# Exploring a minibinder for inositol monophosphatase

The target is inositol monophosphatase: MTSTTPDPVAALLRHAASTWIAPRFRHLADDEVMEKAPGEWVTTVDRDVEAFLTPELRALVPGSRVVGEEQCAETPELLDQLDEGAVWLVDPLDGTFNFISGREPLSSMVALLEDGVTVGAWMLDPISGVLHHARRGQGAWRESERLHAASGPGLKRAVVKTRFLPQEHQDRVATWSGVEILSGLNCAGAEYPALAEGAFDATLYWRKLAWDHAPGTLFMTEAGGFAARLDGTPYRAGDRQPGLLVARSPEVWEEAAAAWKPA

The starting minibinder is: DKSYEDLTPEEKEIKAALWEEYKEEFKFFRKNIDKFPKADQEELFELLHDFMYTNNVDLLKKLLAQIQKILKKVK

The predicted pose of the binder on its target:
């Protein structure tokens, strides 16, 4: 998409944000928060945004399918279908717990896959209106500004929810000398732009749901970063194996991943 | 971390019971957040968030116990 051509995905995300997300932020009624599954909250906003985006995205690419976070709560088998054809991944509202708690950041995210490869990424902050986006081979962008991942002195700050890691991996993270472990933002769609802009140097996600991570991994790769499993296998949305290490550069990635190399 | 579908029936029952306790603690936190020091507010927020993102029953028990310990400062 060129800078002079309207971006229909961006337009859909902005419409959803202005119609459902922004008006409800800090104004969510108690009955708009429900259980999605044992141990998970959802709001009417999550469901409304996904219901709006689903037919609109499918219409943009003939023959495409849409796999959304809320639809997968009902039909988990949809995650088995990411490796073939054109597939849209939708996270209608990332940071749902932030949203319920009246906190930022928030993100609405879409990725486009072709034969299992991420070819398009959109992460909209629905409150500020700032869009981070990328297409494969065309760089990473904050609105109309081309981004390159921030330079830095190496691995100094990492976002890691260490309690989600198996003990072996917690022990490996503990060997990172001189690295500040940060809690992060509880919103992947905000963490990836922050990583690119230099707020930290790497992040390790244990659970890597495709709608949460396909947009940000393409974005980081297009910015000059690197995303892979701890063993170096490059990210792919259909990969169900746990563990995703993302860094602002391949060099920082190798520095972080060294904790998992044989002694 | 297991997906929910991979939990045994016993694990699902334990998670459901922990979730019922969690819901009461979340309601108490939301109504009383301003009564906690800022450091406790941030810690509670992280614990309450992280409870929603794991199916590991042992971790769920630990998180809930930590949440309850902090909330007792006000209860």
């Amino acid at each position: 998409m060129t800078s002079t051509t309207p971006d229909p995905v961006a337009a859909l995300l902005r419409h959803a944000a202005s119609t459902w997300i922004a008006p409800r932020f800090r104004h969510l009624a108690d009955d708009e928060v429900m259980e999605k599954a044992p141990g998970e909250w959802v709001t009417t906003v999550d469901r409304d945004v996904e219901a709006f985006l689903t037919p609109e995205l499918r219409a943009l690419v003939p023959g495409s399918r849409v796999v959304g976070e809320e639809q997968c709560a009902e039909t988990p088998e949809l995650l088995d279908q990411l490796d073939e054809g054109a597939v849209w991944l939708v996270d209608p509202l990332d940071g749902t717990f932030n949203f319920i708690s009246g906190r930022e950041p928030l993100s609405s995210m879409v990725a486009l896959l072709e034969d299992g490869v991420t070819v398009g990424a959109w992460m909209l902050d629905p409150i500020s209106g700032v869009l981070h986006h990328a297409r494969r081979g065309q760089g990473a962008w904050r609105e109309s500004e081309r981004l390159h991942a921030a330079s830095g002195p190496g691995l100094k700050r990492a976002v890691v929810k260490t309690r989600f890691l198996p003990q072996e991996h917690q022990d490996r993270v503990a060997t990172w000398s001189g690295v500040e472990i940060l809690s992060g933002l509880n919103c992947a769609g905000a963490e990836y732009p922050a990583l690119a802009e230099g707020a930290f140097d790497a992040t390790l996600y244990w659970r890597k749901l495709a709608w949460d991570h396909a947009p940000g991994t393409l974005f980081m790769t297009e910015a000059g970063g690197f995303a892979a499993r701890l063993d170096g296998t490059p990210y792919r949305a259909g990969d169900r194996q746990p563990g995703l290490l993302v860094a602002r550069s391949p060099e920082v990635w190798e520095e972080a991943a060294a904790a998992w190399k044989p002694a | 971390d297991k997906s929910y579908e991979d939990l045994t029936p016993e694990e699902k029952e334990i998670k459901a019971a922990l979730w019922e306790e969690y819901k009461e603690e979340f309601k108490f936190f939301r109504k009383n957040i301003d009564k906690f020091p800022k450091a406790d507010q941030e810690e509670l927020f992280e614990l309450l968030h992280d409870f929603m993102y794991t199916n590991n029953v042992d971790l769920l028990k630990k998180l809930l116990a930590q949440i309850q310990k902090i909330l007792k400062k006000v209860k």

All structures and binding effects described here are computed, not measured.

## 1. L47R

L47, on the binder's second helix, only grazes the target's R163. Replacing it with arginine is expected to hurt badly compared with the starting design, our initial reference.

R47 finds no lasting partner, while the binder's D50 and L59 lose packing against the target's K161 and R163, respectively. Extra positive charge may be unwelcome beside this basic patch.

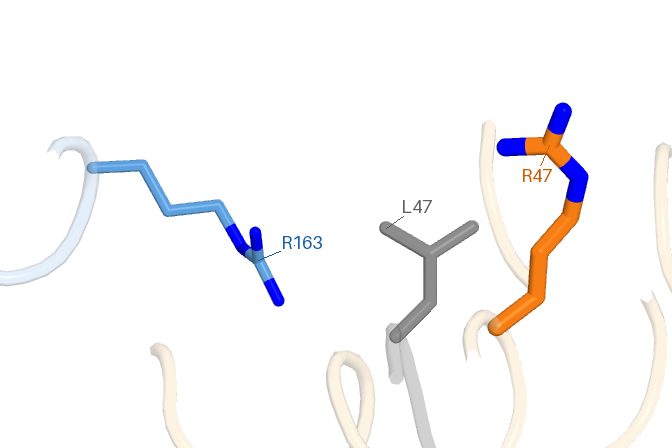
L47R near the target's R163, with the old side chain in gray, the new one in orange and target residues in blue. Only one of the repeated predictions is pictured each time, with dashes for its possible hydrogen bonds; only those that persist from model to model count as bonds in the text.

## 2. E42W

On the same helix, E42 forms a salt bridge with the target's R103. Tryptophan here is expected to hurt.

W42 merely brushes R103. The ring apparently finds too little packing to repay the lost charge pair.

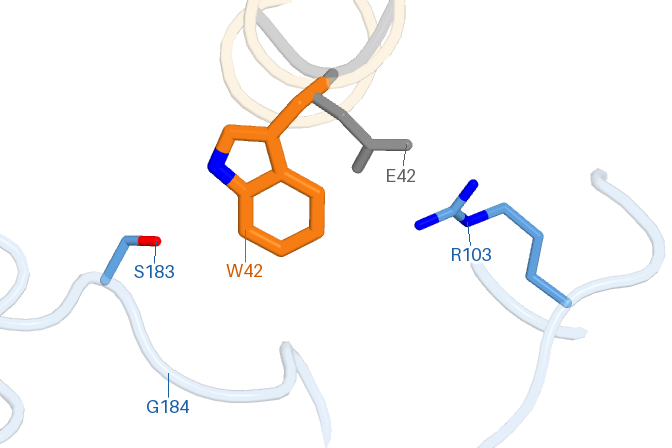
E42W with the target's R103, S183 and G184.

## 3. W19Y

W19, on the first helix, lies against the target's E35, G39, E40 and W41 and hydrogen bonds to E35. The switch to tyrosine is expected to hurt.

Y19 keeps much of the packing and hydrogen bonds to W41, but gives up the E40 contact and the bond to E35. The larger indole probably covers this surface better.

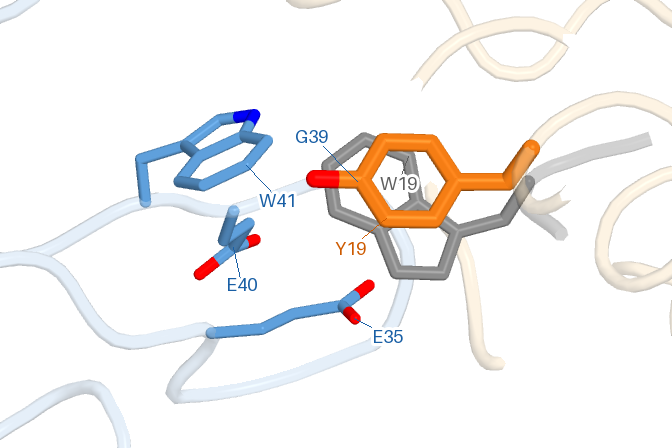
W19Y beside the target's E35, G39, E40 and W41.

## 4. Y53W

The binder's Y53, late in the second helix, rests on the target's F164. Enlarging it to tryptophan is expected to hurt considerably.

W53 still meets F164, and the binder's R30 gains contact with the target's I100, but binder residues K23 and D50 lose packing on E35 and K161. The extra bulk may disturb how the helices sit, though these small changes hardly explain so large a penalty.

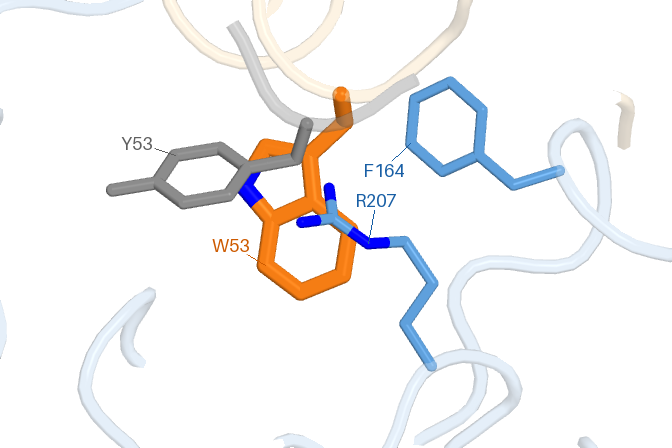
Y53W with the target's F164 and R207.

## 5. E42Q

Glutamine keeps the shape of the binder's E42, the salt-bridge partner of the target's R103, while removing its charge. This substitution is expected to hurt.

Q42 still reaches R103, now through a neutral hydrogen bond. Together with E42W, this suggests that the negative charge itself matters.

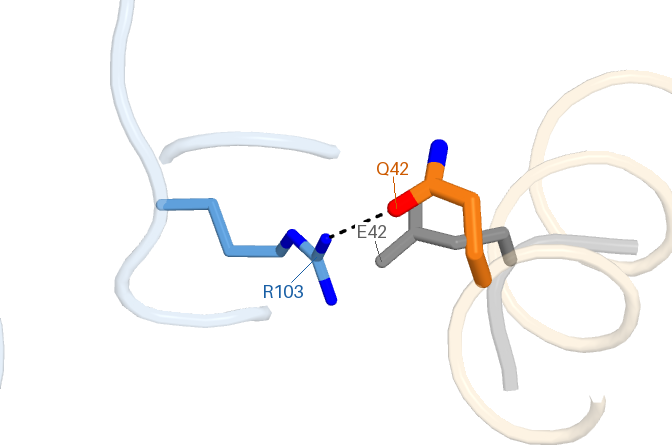
E42Q next to the target's R103.

## 6. W19K

Lysine replaces the binder ring that spans the target's E35 and G39 through W41. The mutant is expected to hurt binding severely.

K19 forms a salt bridge with E35, but the binder's K23 loses its own, and position 19 no longer touches the rest of the patch. As with tyrosine, reduced coverage is the likely problem.

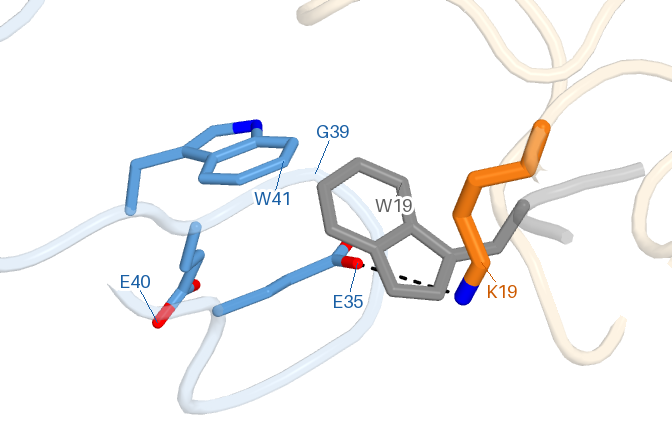
W19K beside the target's E35, G39, E40 and W41.

## 7. E46D, L47D, M52H and L63S

On the second helix, E46 pairs with the target's K161 and hydrogen bonds to N186, L47 skims R163, and M52 sits against W41 and F97. L63, on the third helix, leans on R163. Together, the substitutions are expected to hurt greatly.

The shorter D46 loses its polar partners, H52 makes only glancing contacts, and D47 and S63 hold nothing steadily. Lost reach and lost hydrophobic packing could both contribute, but the blame cannot be divided.

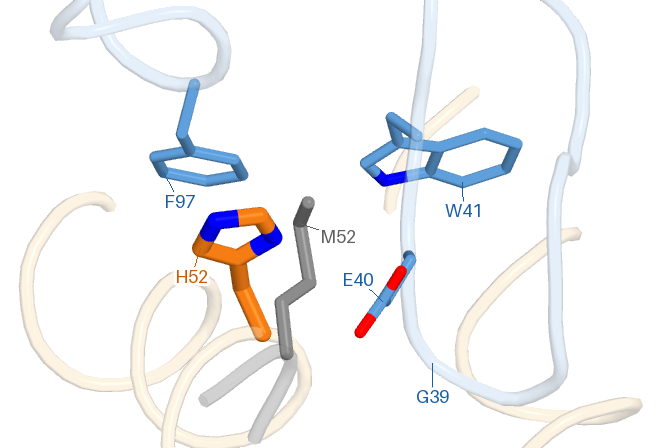
M52H among the target's G39, E40, W41 and F97.

## 8. Y22W

Y22, on the first helix, packs against the target's W41. Tryptophan is expected to help, and this mutant becomes the reference.

W22 touches both W41 and F97, so the larger ring plausibly fills the space between these aromatic residues better. Nearby, the binder's A16 and W19 gain contact with the target's P38, and Y4 with A37.

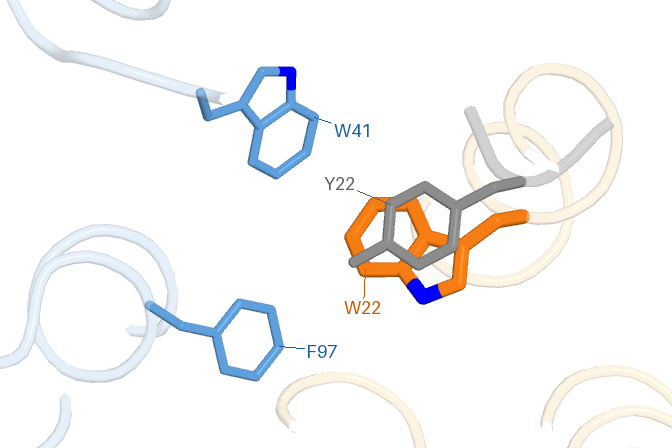
Y22W with the target's W41 and F97.

## 9. F26M

One helical turn along, the binder's F26 contacts the target's W41, F97 and I100. Methionine in its place is expected to hurt sharply.

M26 retains only F97. Although hydrophobic, a slender, flexible chain seems a poor stand-in for a broad ring here.

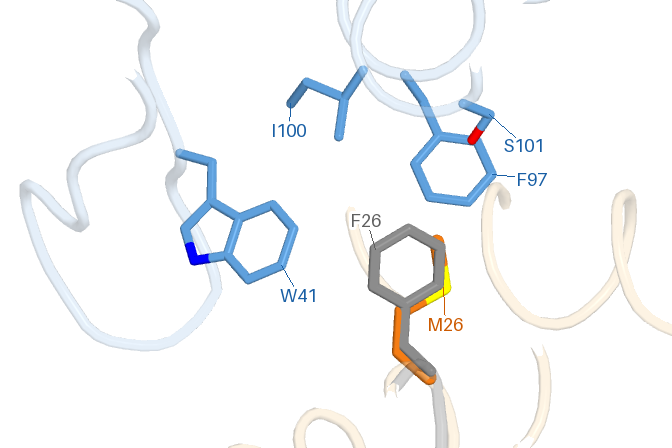
F26M amid the target's W41, F97, I100 and S101.

## 10. F26Y, R30M, F45Y and Q68R

In the reference, F26 rests on the target's W41, F97 and I100, and R30 grazes I100. F45, on the second helix, lies against S101 and R103, while Q68, on the third, has no stable target contact. The combination is expected to help, and the new reference carries all of it along with W22.

Y26 keeps W41 and F97 and hydrogen bonds to S101, which M30 also packs against. Y45 adds packing on F97 and a hydrogen bond to N98, while R68 stays unengaged. Tyrosine may suit a place where aromatic surface meets polar side chains, but this mutant cannot tell us which substitution matters.

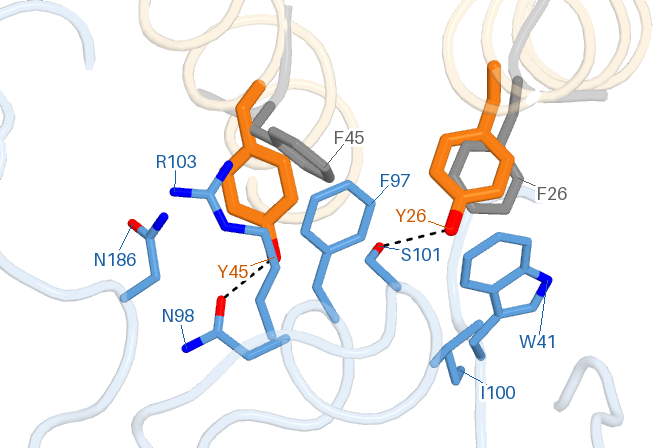
F45Y and F26Y with the target's W41, F97, N98, I100, S101, R103 and N186.

## 11. E24K, P37T, K69E and K75R

These binder positions lie in the first helix, a loop, the third helix and the tail, and none steadily touches the target. Changing them is expected to make little difference, so the reference stays.

The new residues are just as detached, which probably explains why even charge reversals are tolerated.

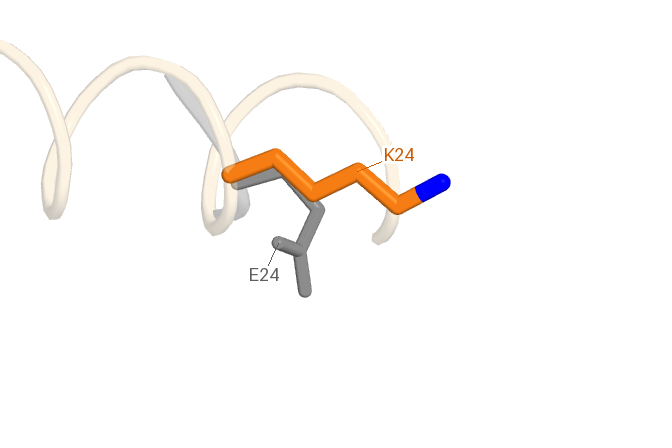
E24K, with no target residue close enough to draw.

## 12. W19Q, Y26R, E42D and L59Y

The binder's W19 now covers the target's E35, P38, G39 and W41, and Y26 engages W41, F97 and S101. E42 pairs with R103, and L59, on the third helix, packs against R163 and F164. This set is expected to hurt substantially.

The binder shifts position. Its new R26 forms a salt bridge with the target's D30, and D42 still pairs with R103. However, Q19 barely reaches the target, Y59 loses hold, and W22 leaves W41 and F97. The new polar contacts apparently cannot replace the aromatic packing.

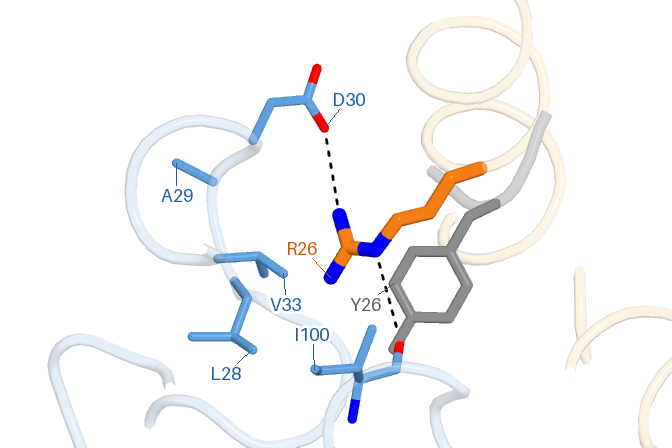
Y26R near the target's L28, A29, D30, V33 and I100, with the old binder laid onto the new pose.

## 13. W19H, Y26S, Y45N and L47Y

Here the binder's W19, Y26 and Y45, which cover the target surface around W41 and F97, become smaller and more polar, while L47, at the fringe of R163, grows. The changes are expected to hurt heavily.

The prediction cannot place this binder reliably, so its contacts cannot be read. Removing so much aromatic surface is a plausible cause.

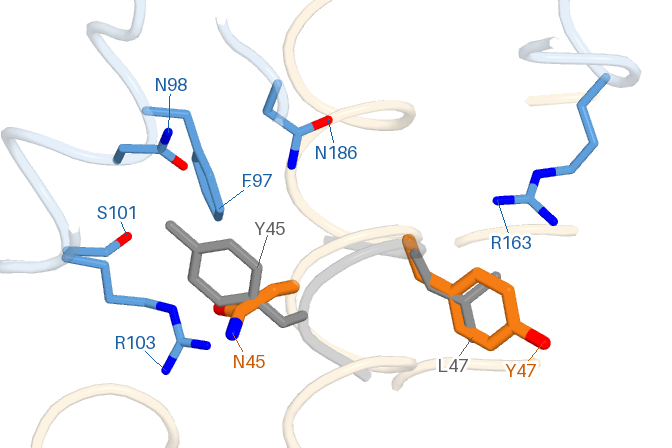
Y45N and L47Y with the target's F97, N98, S101, R103, R163 and N186.

## 14. Y26H, E42D, L47I and D50E

D50, on the second helix, forms salt bridges with the target's K161 and R163 and packs against F164. It changes alongside Y26 (on W41, F97 and S101), E42 (paired with R103) and L47 (just touching R163). Conservative as they look, these substitutions are expected to hurt a great deal.

H26 keeps the S101 hydrogen bond but loses W41. D42 no longer holds R103, I47 has no steady partner, and E50 keeps R163 while losing K161. Both acids retain their charge, hinting that length matters too, although neither change is tested alone.

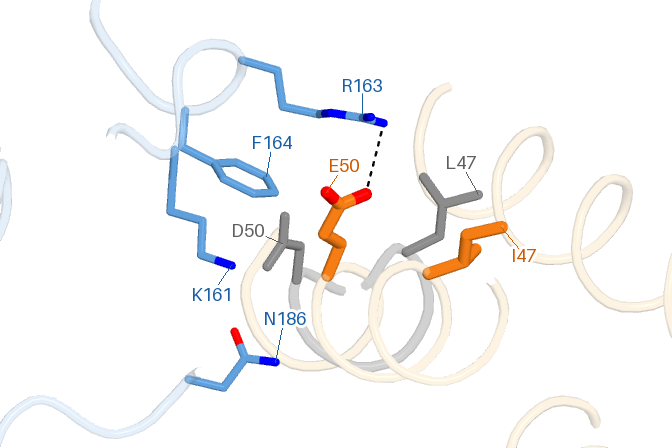
D50E and L47I with the target's K161, R163, F164 and N186.

## 15. Y45F

The binder's Y45 packs against the target's F97, S101 and R103 and hydrogen bonds to N98. Removing its hydroxyl is expected to leave binding about the same, and the reference keeps tyrosine.

F45 holds F97 and R103 but loses S101 and N98, while the binder's L48 regains contact with F97. The hydroxyl thus looks dispensable, suggesting that mutant 10 owes its gain mainly to its other substitutions.

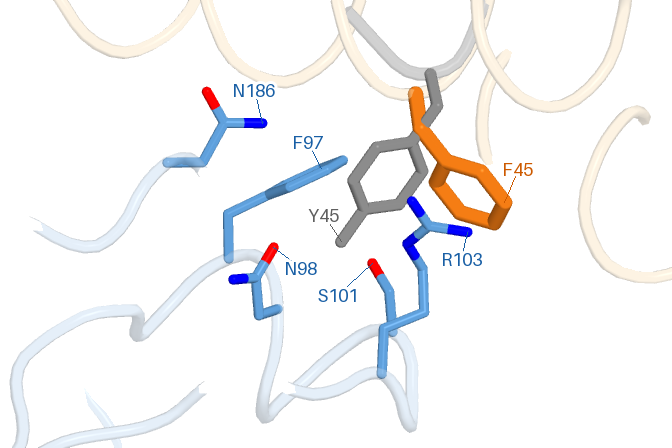
Y45F with the target's F97, N98, S101, R103 and N186.

## What this target wants

The best design is mutant 10, carrying Y22W, F26Y, R30M, F45Y and Q68R. It is predicted to bind far better than the start, with a confidently modelled interface.

Its sequence is: DKSYEDLTPEEKEIKAALWEEWKEEYKFFMKNIDKFPKADQEELYELLHDFMYTNNVDLLKKLLAQIRKILKKVK

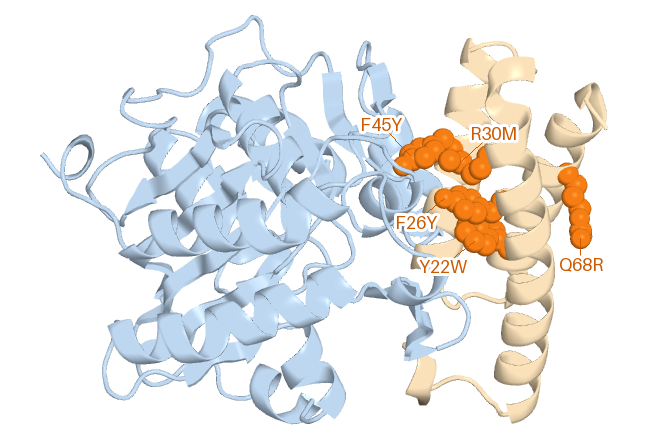
The final complex, with the target in pale blue, the binder in pale orange and side chains that differ from the start as orange spheres.

The predictions favor broad aromatic coverage around the target's W41 and F97: tryptophan at binder positions 19 and 22, a phenyl or phenol ring at 26, and tyrosine or phenylalanine at 45. The binder's H49 and M52 complete this patch.

They also favor acids facing the target's basic residues, with E42 at R103, E46 at K161, and D50 between K161 and R163. The evidence for charge is clearest at 42, since the others change only in combinations. Beside them, the best design keeps Y53, L59 and L63 packed against the target's R163 and F164 region.

The changes to avoid, by these predictions, are shrinking W19, trading the ring at 26 for a flexible chain, neutralizing E42, placing arginine at 47 and enlarging Y53 to tryptophan. Altering the length of the acids also looks risky, whereas positions away from the interface appear more forgiving.